Q: The target is a DUF6881 domain-containing protein from Aeromicrobium choanae: MRHLQVRWSHGSTDHQVMLYSEIDNDGYEIRKVDEYANGRLDLAGEGIETGSTGLGTERIPPMEEINVDPQSRAAPLDPVEFEQIWDRAKAWFDLP

The starting nanobody, numbered sequentially along its chain, is: EVQLVESGGGLVQAGGSLRLSCVASGITIGNSFMAWYRQPPGNERDWVATISGDSTYYADSVKGRFTVSRDNAKNTLYLQMNSLEPEDTATYYCWDLRNWIWGQGTLVTVSS

The predicted pose of the binder on its target:
């Protein structure tokens, strides 16, 4: 089990999307939170999907592959930090 | 199983217009983050435009000339390119943020 954060920008930092992912040992995403520049959150996983987000259905590429795109910056994410982000996203939608 | 297929590229004179299509299968493009990128000959792939929900974003070099849109009934992303310049010559790629997948590309050549 590993966690990943990816900053994806639309030509400026003011239009960033942060993607936070929990990835299983087979490389598939099992939980995700999207954080938009305005602070809005979306989540997917555990049978939930909100807004315009959803779990990927393909293996998540290695960080080196993601980082080839200058609009993307991938880095490892601490599992505890992911849980805090996940809980924040659930609270955004009043989920238990 | 997820595929993005671009079409609509070709040869066009400077000042002309062209519309690119990207047909998605295996996913519903709906409100998801999707983008157009381009790779000029001998250069790196550059971001062109993004659509997410009702929001659109453009690289400065194409702002006011290019428009990204989608037709959910056809599961298709579009790039309308107007006032084309020779510098717009590139292979254009559709990109899906959710799955980190690229289409195969469609070549646009703008002649003077």
């Amino acid at each position: 089990m590993r966690h990943l954060q990816v900053r994806w920008s639309h030509g400026s930092t003011d239009h960033q999307v942060m993607l936070y992912s929990e990835i299983d040992n087979d490389g598939y995403e099992i939980r995700k939170v999207d954080e938009y520049a305005n602070g809005r959150l979306d989540l997917a996983g555990e049978g939930i999907e909100t807004g315009s987000t959803g779990l990927g259905t393909e293996r998540i590429p290695p960080m080196e592959e993601i980082n080839v795109d200058p609009q993307s910056r991938a880095a490892p994410l601490d599992p505890v930090e992911f849980e805090q982000i996940w809980d924040r996203a659930k609270a955004w939608f009043d989920l238990p | 199983e997820v595929q993005l297929v671009e079409s609509g590229g070709g040869l066009v004179q400077a000042g002309g217009s062209l519309r690119l299509s990207c047909v998605a299968s295996g996913i519903t493009i709906g409100n998801s983050f999707m983008a157009w990128y381009r790779q000029p000959p001998g250069n790196e792939r550059d971001w062109v435009a993004t659509i997410s929900g009702d929001s659109t974003y453009y690289a400065d070099s194409v702002k006011g000339r290019f428009t990204v849109s989608r037709d959910n009934a056809k599961n298709t992303l579009y790039l309308q390119m107007n006032s084309l310049e020779p510098e717009d010559t590139a292979t254009y790629y559709c990109w899906d943020l959710r799955n980190w997948i690229w289409g195969q590309g469609t070549l646009v050549t703008v002649s003077s």

A: All structures and shifts in binding here are computed, and none is confirmed by measurement.

Q: In the binder's CDR2, Y57 lies against target H10 and H15. What does Y to F at position 57 do?

A: Predicted affinity is about the same, so the parent stays. F57 only grazes target D14 and H15, which suggests that the hydroxyl and the old contacts add little.

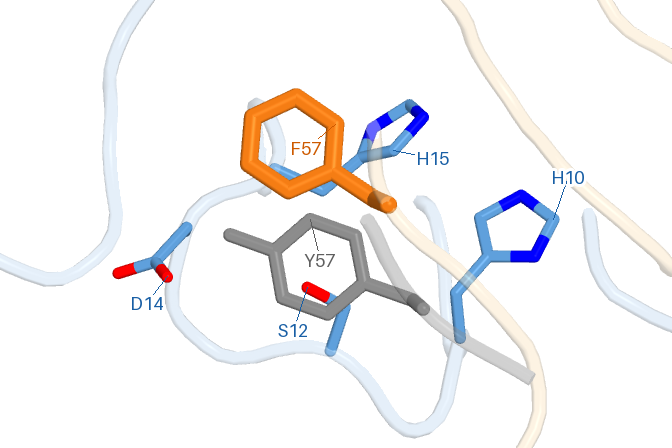
Y to F at position 57 near target H10, D14 and H15, with the old side chain gray, the new one orange and the target blue. Throughout, dashed lines are the polar contacts of just the one model drawn; a bond that most other predictions lack is treated as absent in the text.

Q: L97 in CDR3 touches target W8 and L19. What about L to G at position 97?

A: The predicted effect is neutral, and the change is not kept. G97 makes no lasting contact, but binder W47 now meets target W8, perhaps compensating.

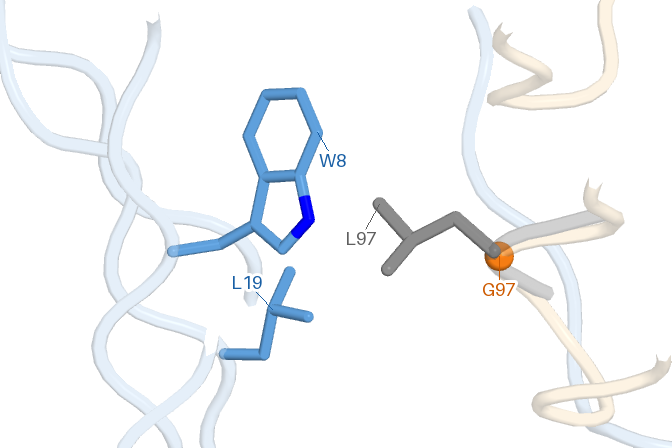
L to G at position 97, with target W8 and L19.

Q: Next door, R98 rests on target G54 and L55. How does R to L at position 98 fare?

A: It is predicted to impair binding and is dropped. The model cannot place this mutant reliably, so contacts offer no explanation.

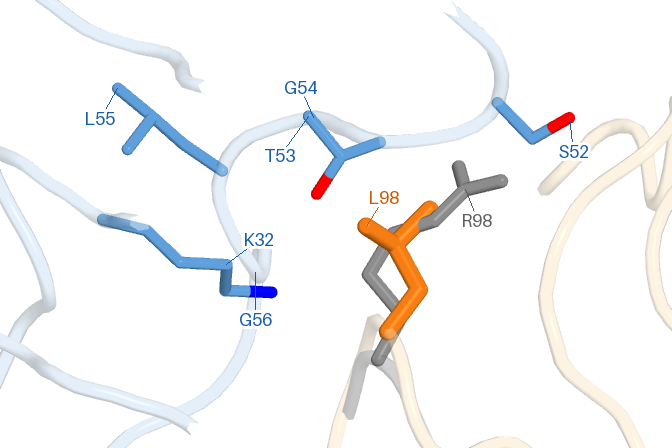
R to L at position 98, with target G54 and L55.

Q: CDR3's W100 sits among target V6, L19, P61 and I66. And W to F at position 100?

A: The modelled interface holds about level, and W stays. F100 keeps all those neighbours except L19, so a smaller aromatic ring apparently serves this hydrophobic patch.

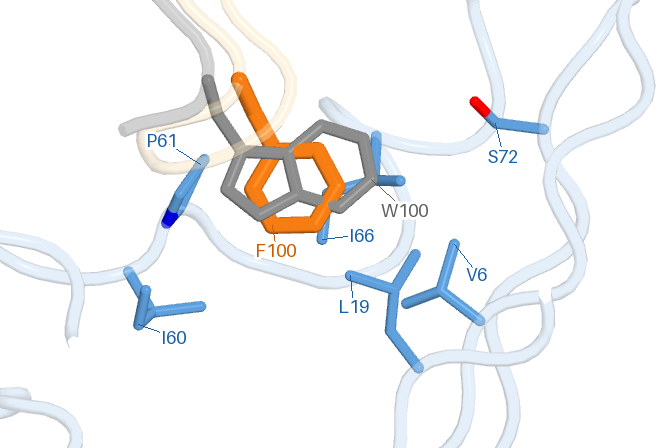
W to F at position 100, with target V6, L19, P61 and I66.

Q: Back to the leucine against target W8 and L19: L to R at position 97?

A: Predicted affinity increases, and this becomes the parent. R97 retains both contacts and forms a salt bridge with target D34. That pairing probably outweighs repulsion from the target's nearby K32.

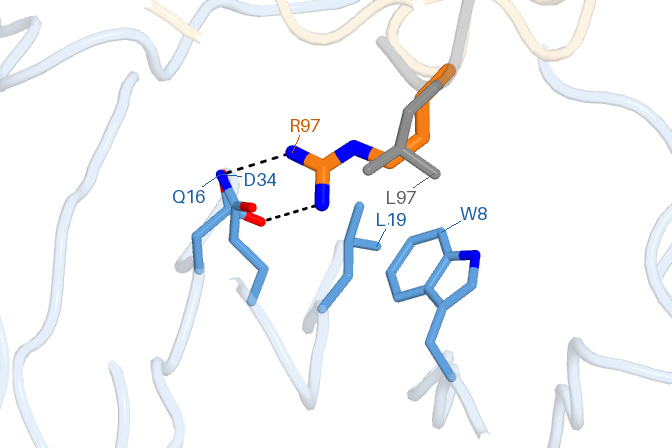
L to R at position 97, with target W8, L19 and D34.

Q: N31 in CDR1 touches target S52, and R97 pairs with target D34. What about N to D at position 31 with R to S at position 97?

A: The predicted effect is negative, so neither is kept. D31 only brushes target S52, and S97 loses the salt bridge. That loss is a plausible cause, though the two changes cannot be separated.

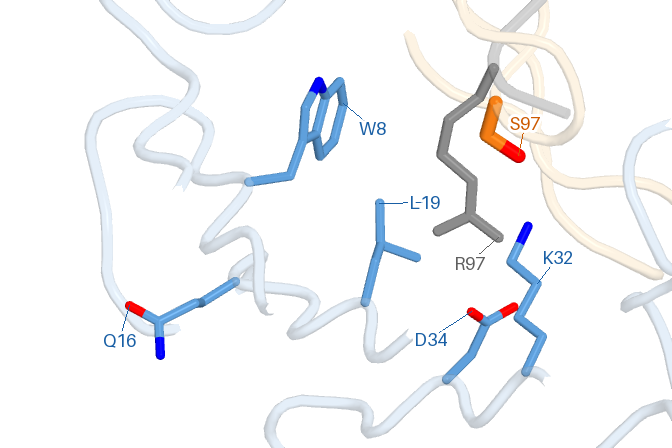
R to S at position 97, with target W8, L19, K32 and D34.

Q: The binder's S32, in CDR1, hardly reaches target S52. What follows from S to Y at position 32?

A: The modelled interface improves, and the change is carried forward. Y32 hydrogen bonds to target E49 and lies against E49, T53 and G54. Its ring likely covers loop surface that serine cannot reach.

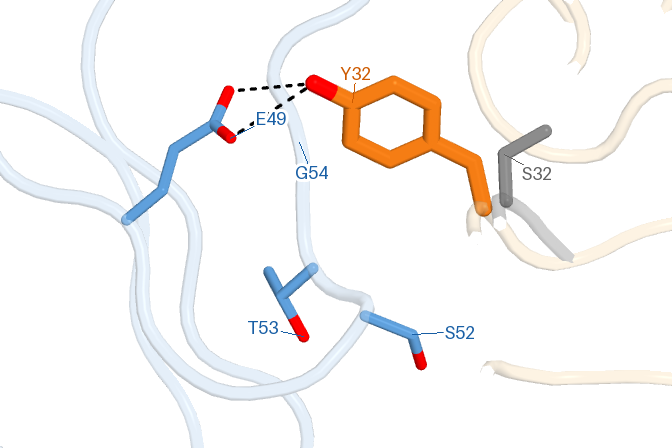
S to Y at position 32, with target E49, T53 and G54.

Q: R97 pairs with target D34, while CDR3's N99 touches target G56 and hydrogen bonds to T57 and E58. What about R to M at position 97 with N to H at position 99?

A: This mutant is far less likely to bind, by the model, and is discarded. The pose shifts: M97 meets target V6, W8 and I66, and H99 bonds to the backbone of target S52. Losing both sets of polar anchors may be responsible.

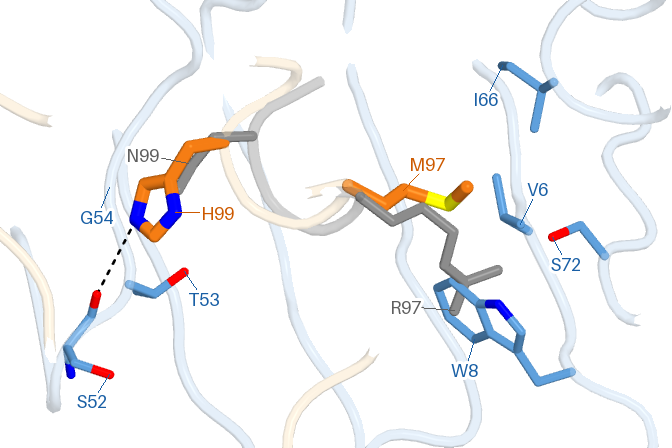
R to M at position 97 and N to H at position 99, with the old binder laid onto the new pose near target V6, W8, S52 and I66.

Q: R98 now leans on target G54. What does R to Q at position 98 give?

A: Predicted affinity decreases, so R stays. Q98 touches target G54, L55 and G56 and bonds to the L55 backbone, but binder Y37 loses its hydrogen bond to target W8. Since leucine also fares poorly, arginine's charge or length may matter.

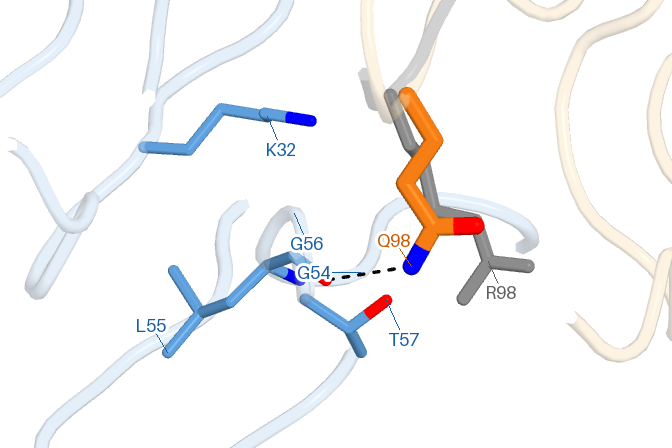
R to Q at position 98, with target G54, L55 and G56.

Q: Y32 engages target E49, T53 and G54, while CDR3's I101 skims target E58. What about Y to G at position 32 with I to F at position 101?

A: The modelled interface deteriorates sharply, and both are dropped. G32 just grazes target S52, and F101 finds no stable partner. The missing tyrosine is the likelier cause, though this pair cannot prove it.

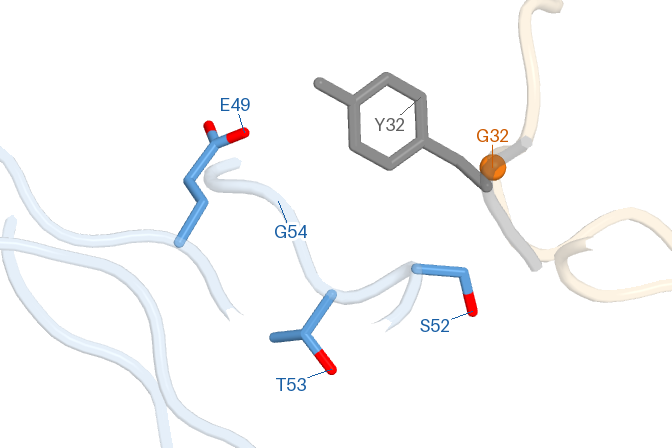
Y to G at position 32, with target E49, T53 and G54.

Q: N31 touches target S52 and bonds to the G51 backbone; W100 contacts target V6, L19, I60, P61 and I66. How about N to K at position 31 with W to Y at position 100?

A: Together they are predicted to improve binding, giving a new parent. K31 keeps the old contacts and adds a salt bridge to target E49 and a backbone hydrogen bond to S52. Y100 retains target I60, P61 and I66. The charge pair may help, but neither change is tested alone.

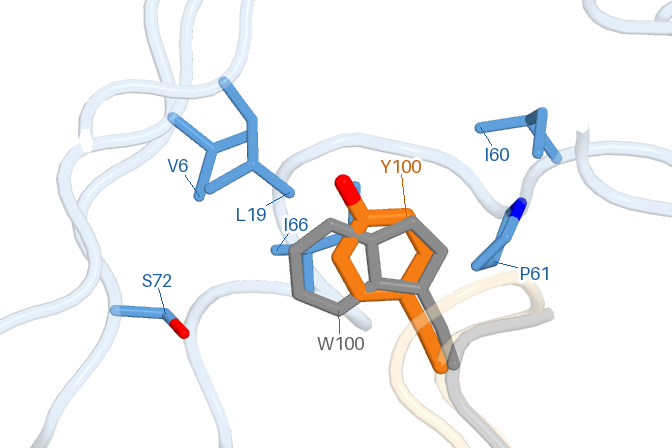
W to Y at position 100, with target I60, P61 and I66.

Q: Y32 still meets target E49, T53 and G54, and CDR2's Y58 has no persistent contact. What about Y to P at position 32 with Y to H at position 58?

A: The predicted effect is strongly negative, and the parent stands. P32 scarcely reaches target S52, and H58 remains out of contact. Suspicion falls on position 32, where the interactions disappear.

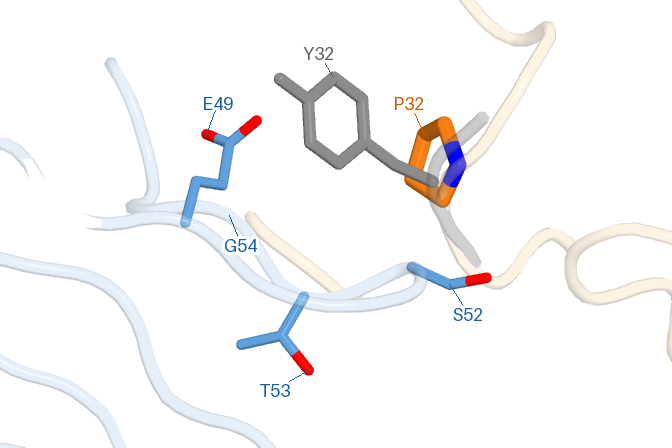
Y to P at position 32, with target E49, T53 and G54.

Q: F33 in CDR1 contacts target W8, Y36 and S52. What happens with F to N at position 33?

A: The mutant is less likely to bind, by the model, so F stays. N33 only brushes target Q16 and S52. A small polar amide probably cannot replace a ring between aromatic neighbours.

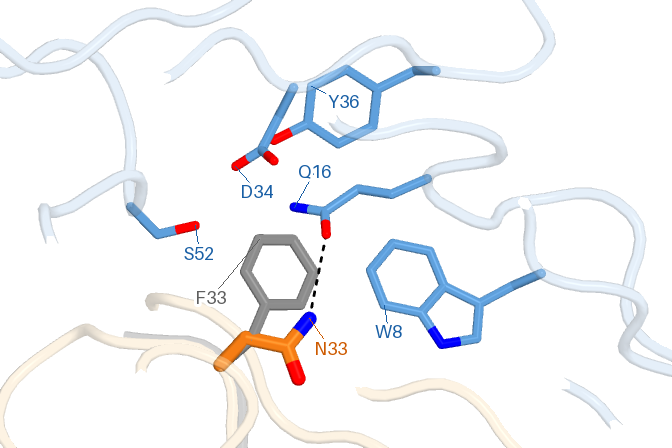
F to N at position 33, with target W8, Y36 and S52.

Q: Y57 now touches target H15. And Y to Q at position 57?

A: Predicted affinity is essentially unchanged, and Y is retained. Q57 trades that contact for a hydrogen bond to target H10. With phenylalanine also neutral, this position looks tolerant.

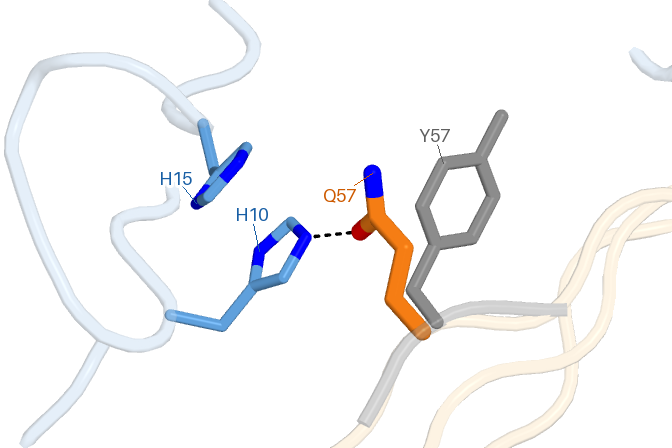
Y to Q at position 57, with target H10 and H15.

Q: Y32 hydrogen bonds to target E49 and covers T53 and G54. What does Y to R at position 32 do?

A: It is predicted to impair binding severely and is rejected. R32 forms no pair with target E49 and merely grazes S52, while binder K31 loses its salt bridge. A complementary charge apparently cannot substitute for the ring's fit.

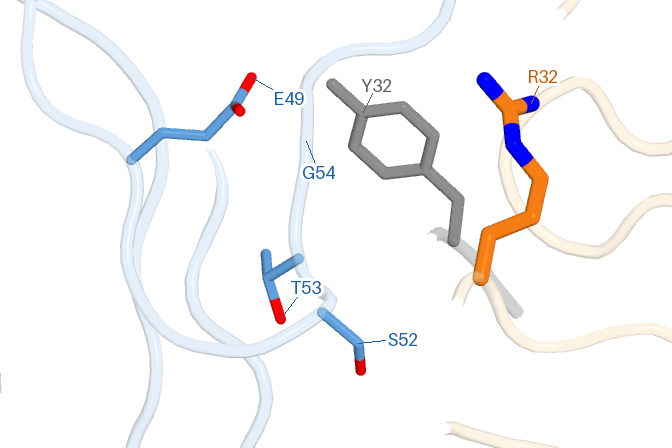
Y to R at position 32, with target E49, S52, T53 and G54.

Q: Y100 rests against target I60, P61 and I66. What about Y to S at position 100?

A: Predicted affinity decreases steeply, so Y stays. S100 reaches only target P61, probably leaving bare a hydrophobic patch that W, F and Y all cover.

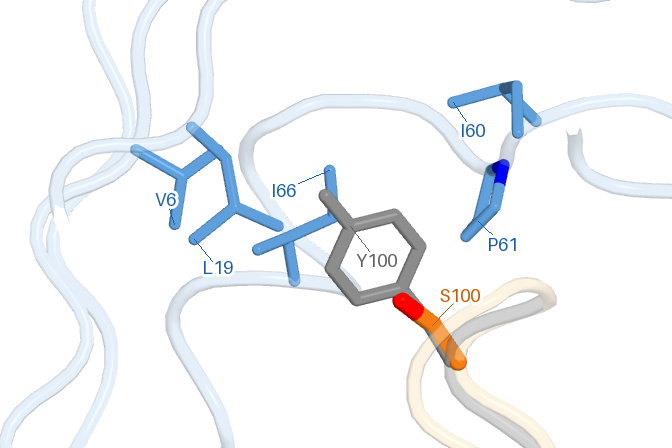
Y to S at position 100, with target I60, P61 and I66.

Q: Y58 has no regular partner on the target. How does Y to A at position 58 fare?

A: The predicted effect is neutral, and the parent is unchanged. A58 makes no contact either. This supports blaming proline for the earlier paired result, although histidine itself is never isolated.

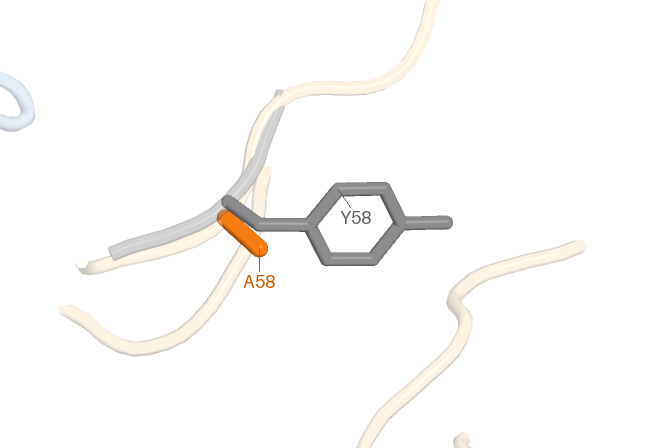
Y to A at position 58, with no target residue close enough to be drawn.

Q: Y32 lies along target E49, T53 and G54. What about Y to S at position 32, restoring the starting residue?

A: The modelled interface deteriorates greatly, and Y is kept. S32 hardly touches target S52, and binder K31 again loses its salt bridge to target E49. The tyrosine seems to support its neighbour as well as making its own contacts.

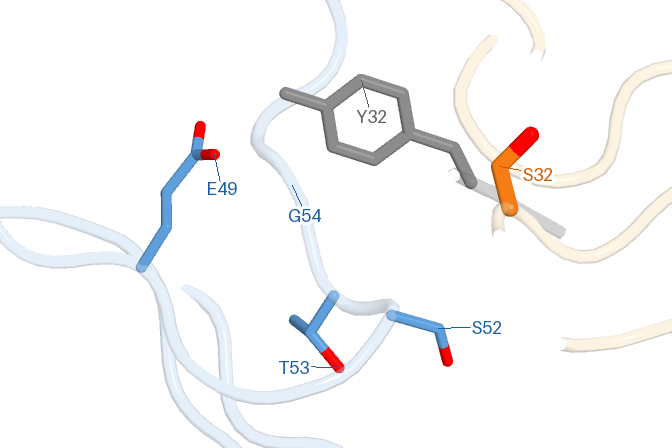
Y to S at position 32, with target E49, S52, T53 and G54.

Q: Which design is best overall?

A: The parent carrying K31, Y32, R97 and Y100, which has a confidently modelled interface and is predicted to bind far better than the start: EVQLVESGGGLVQAGGSLRLSCVASGITIGKYFMAWYRQPPGNERDWVATISGDSTYYADSVKGRFTVSRDNAKNTLYLQMNSLEPEDTATYYCWDRRNYIWGQGTLVTVSS

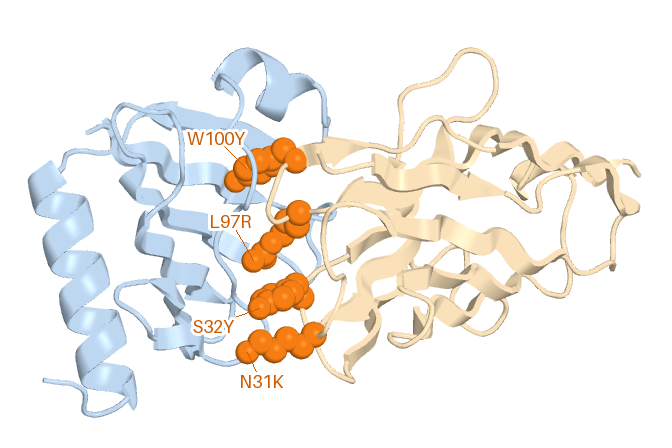
The final complex, with the target pale blue, the binder pale orange and side chains that differ from the start as orange spheres.

Q: What does this target want from a binder?

A: In CDR1, the predictions favor tyrosine at 32 against target E49, T53 and G54, and phenylalanine at 33 beside target W8 and Y36. Lysine at 31 pairs with target E49, though its own contribution is untested.

In CDR3, they favor arginine at 97 to reach target D34, arginine at 98 along target G54 and L55, and an aromatic ring at 100 over target I60, P61 and I66. Binder N99, bonded to target T57 and E58, looks worth preserving, although it is only changed in a pair. Binder positions 57 and 58 tolerate the single changes tried.

The predictions argue against replacing the tyrosine at 32, even with a positive charge, putting small polar residues at 33 or 100, or exchanging the arginine at 98 for leucine or glutamine.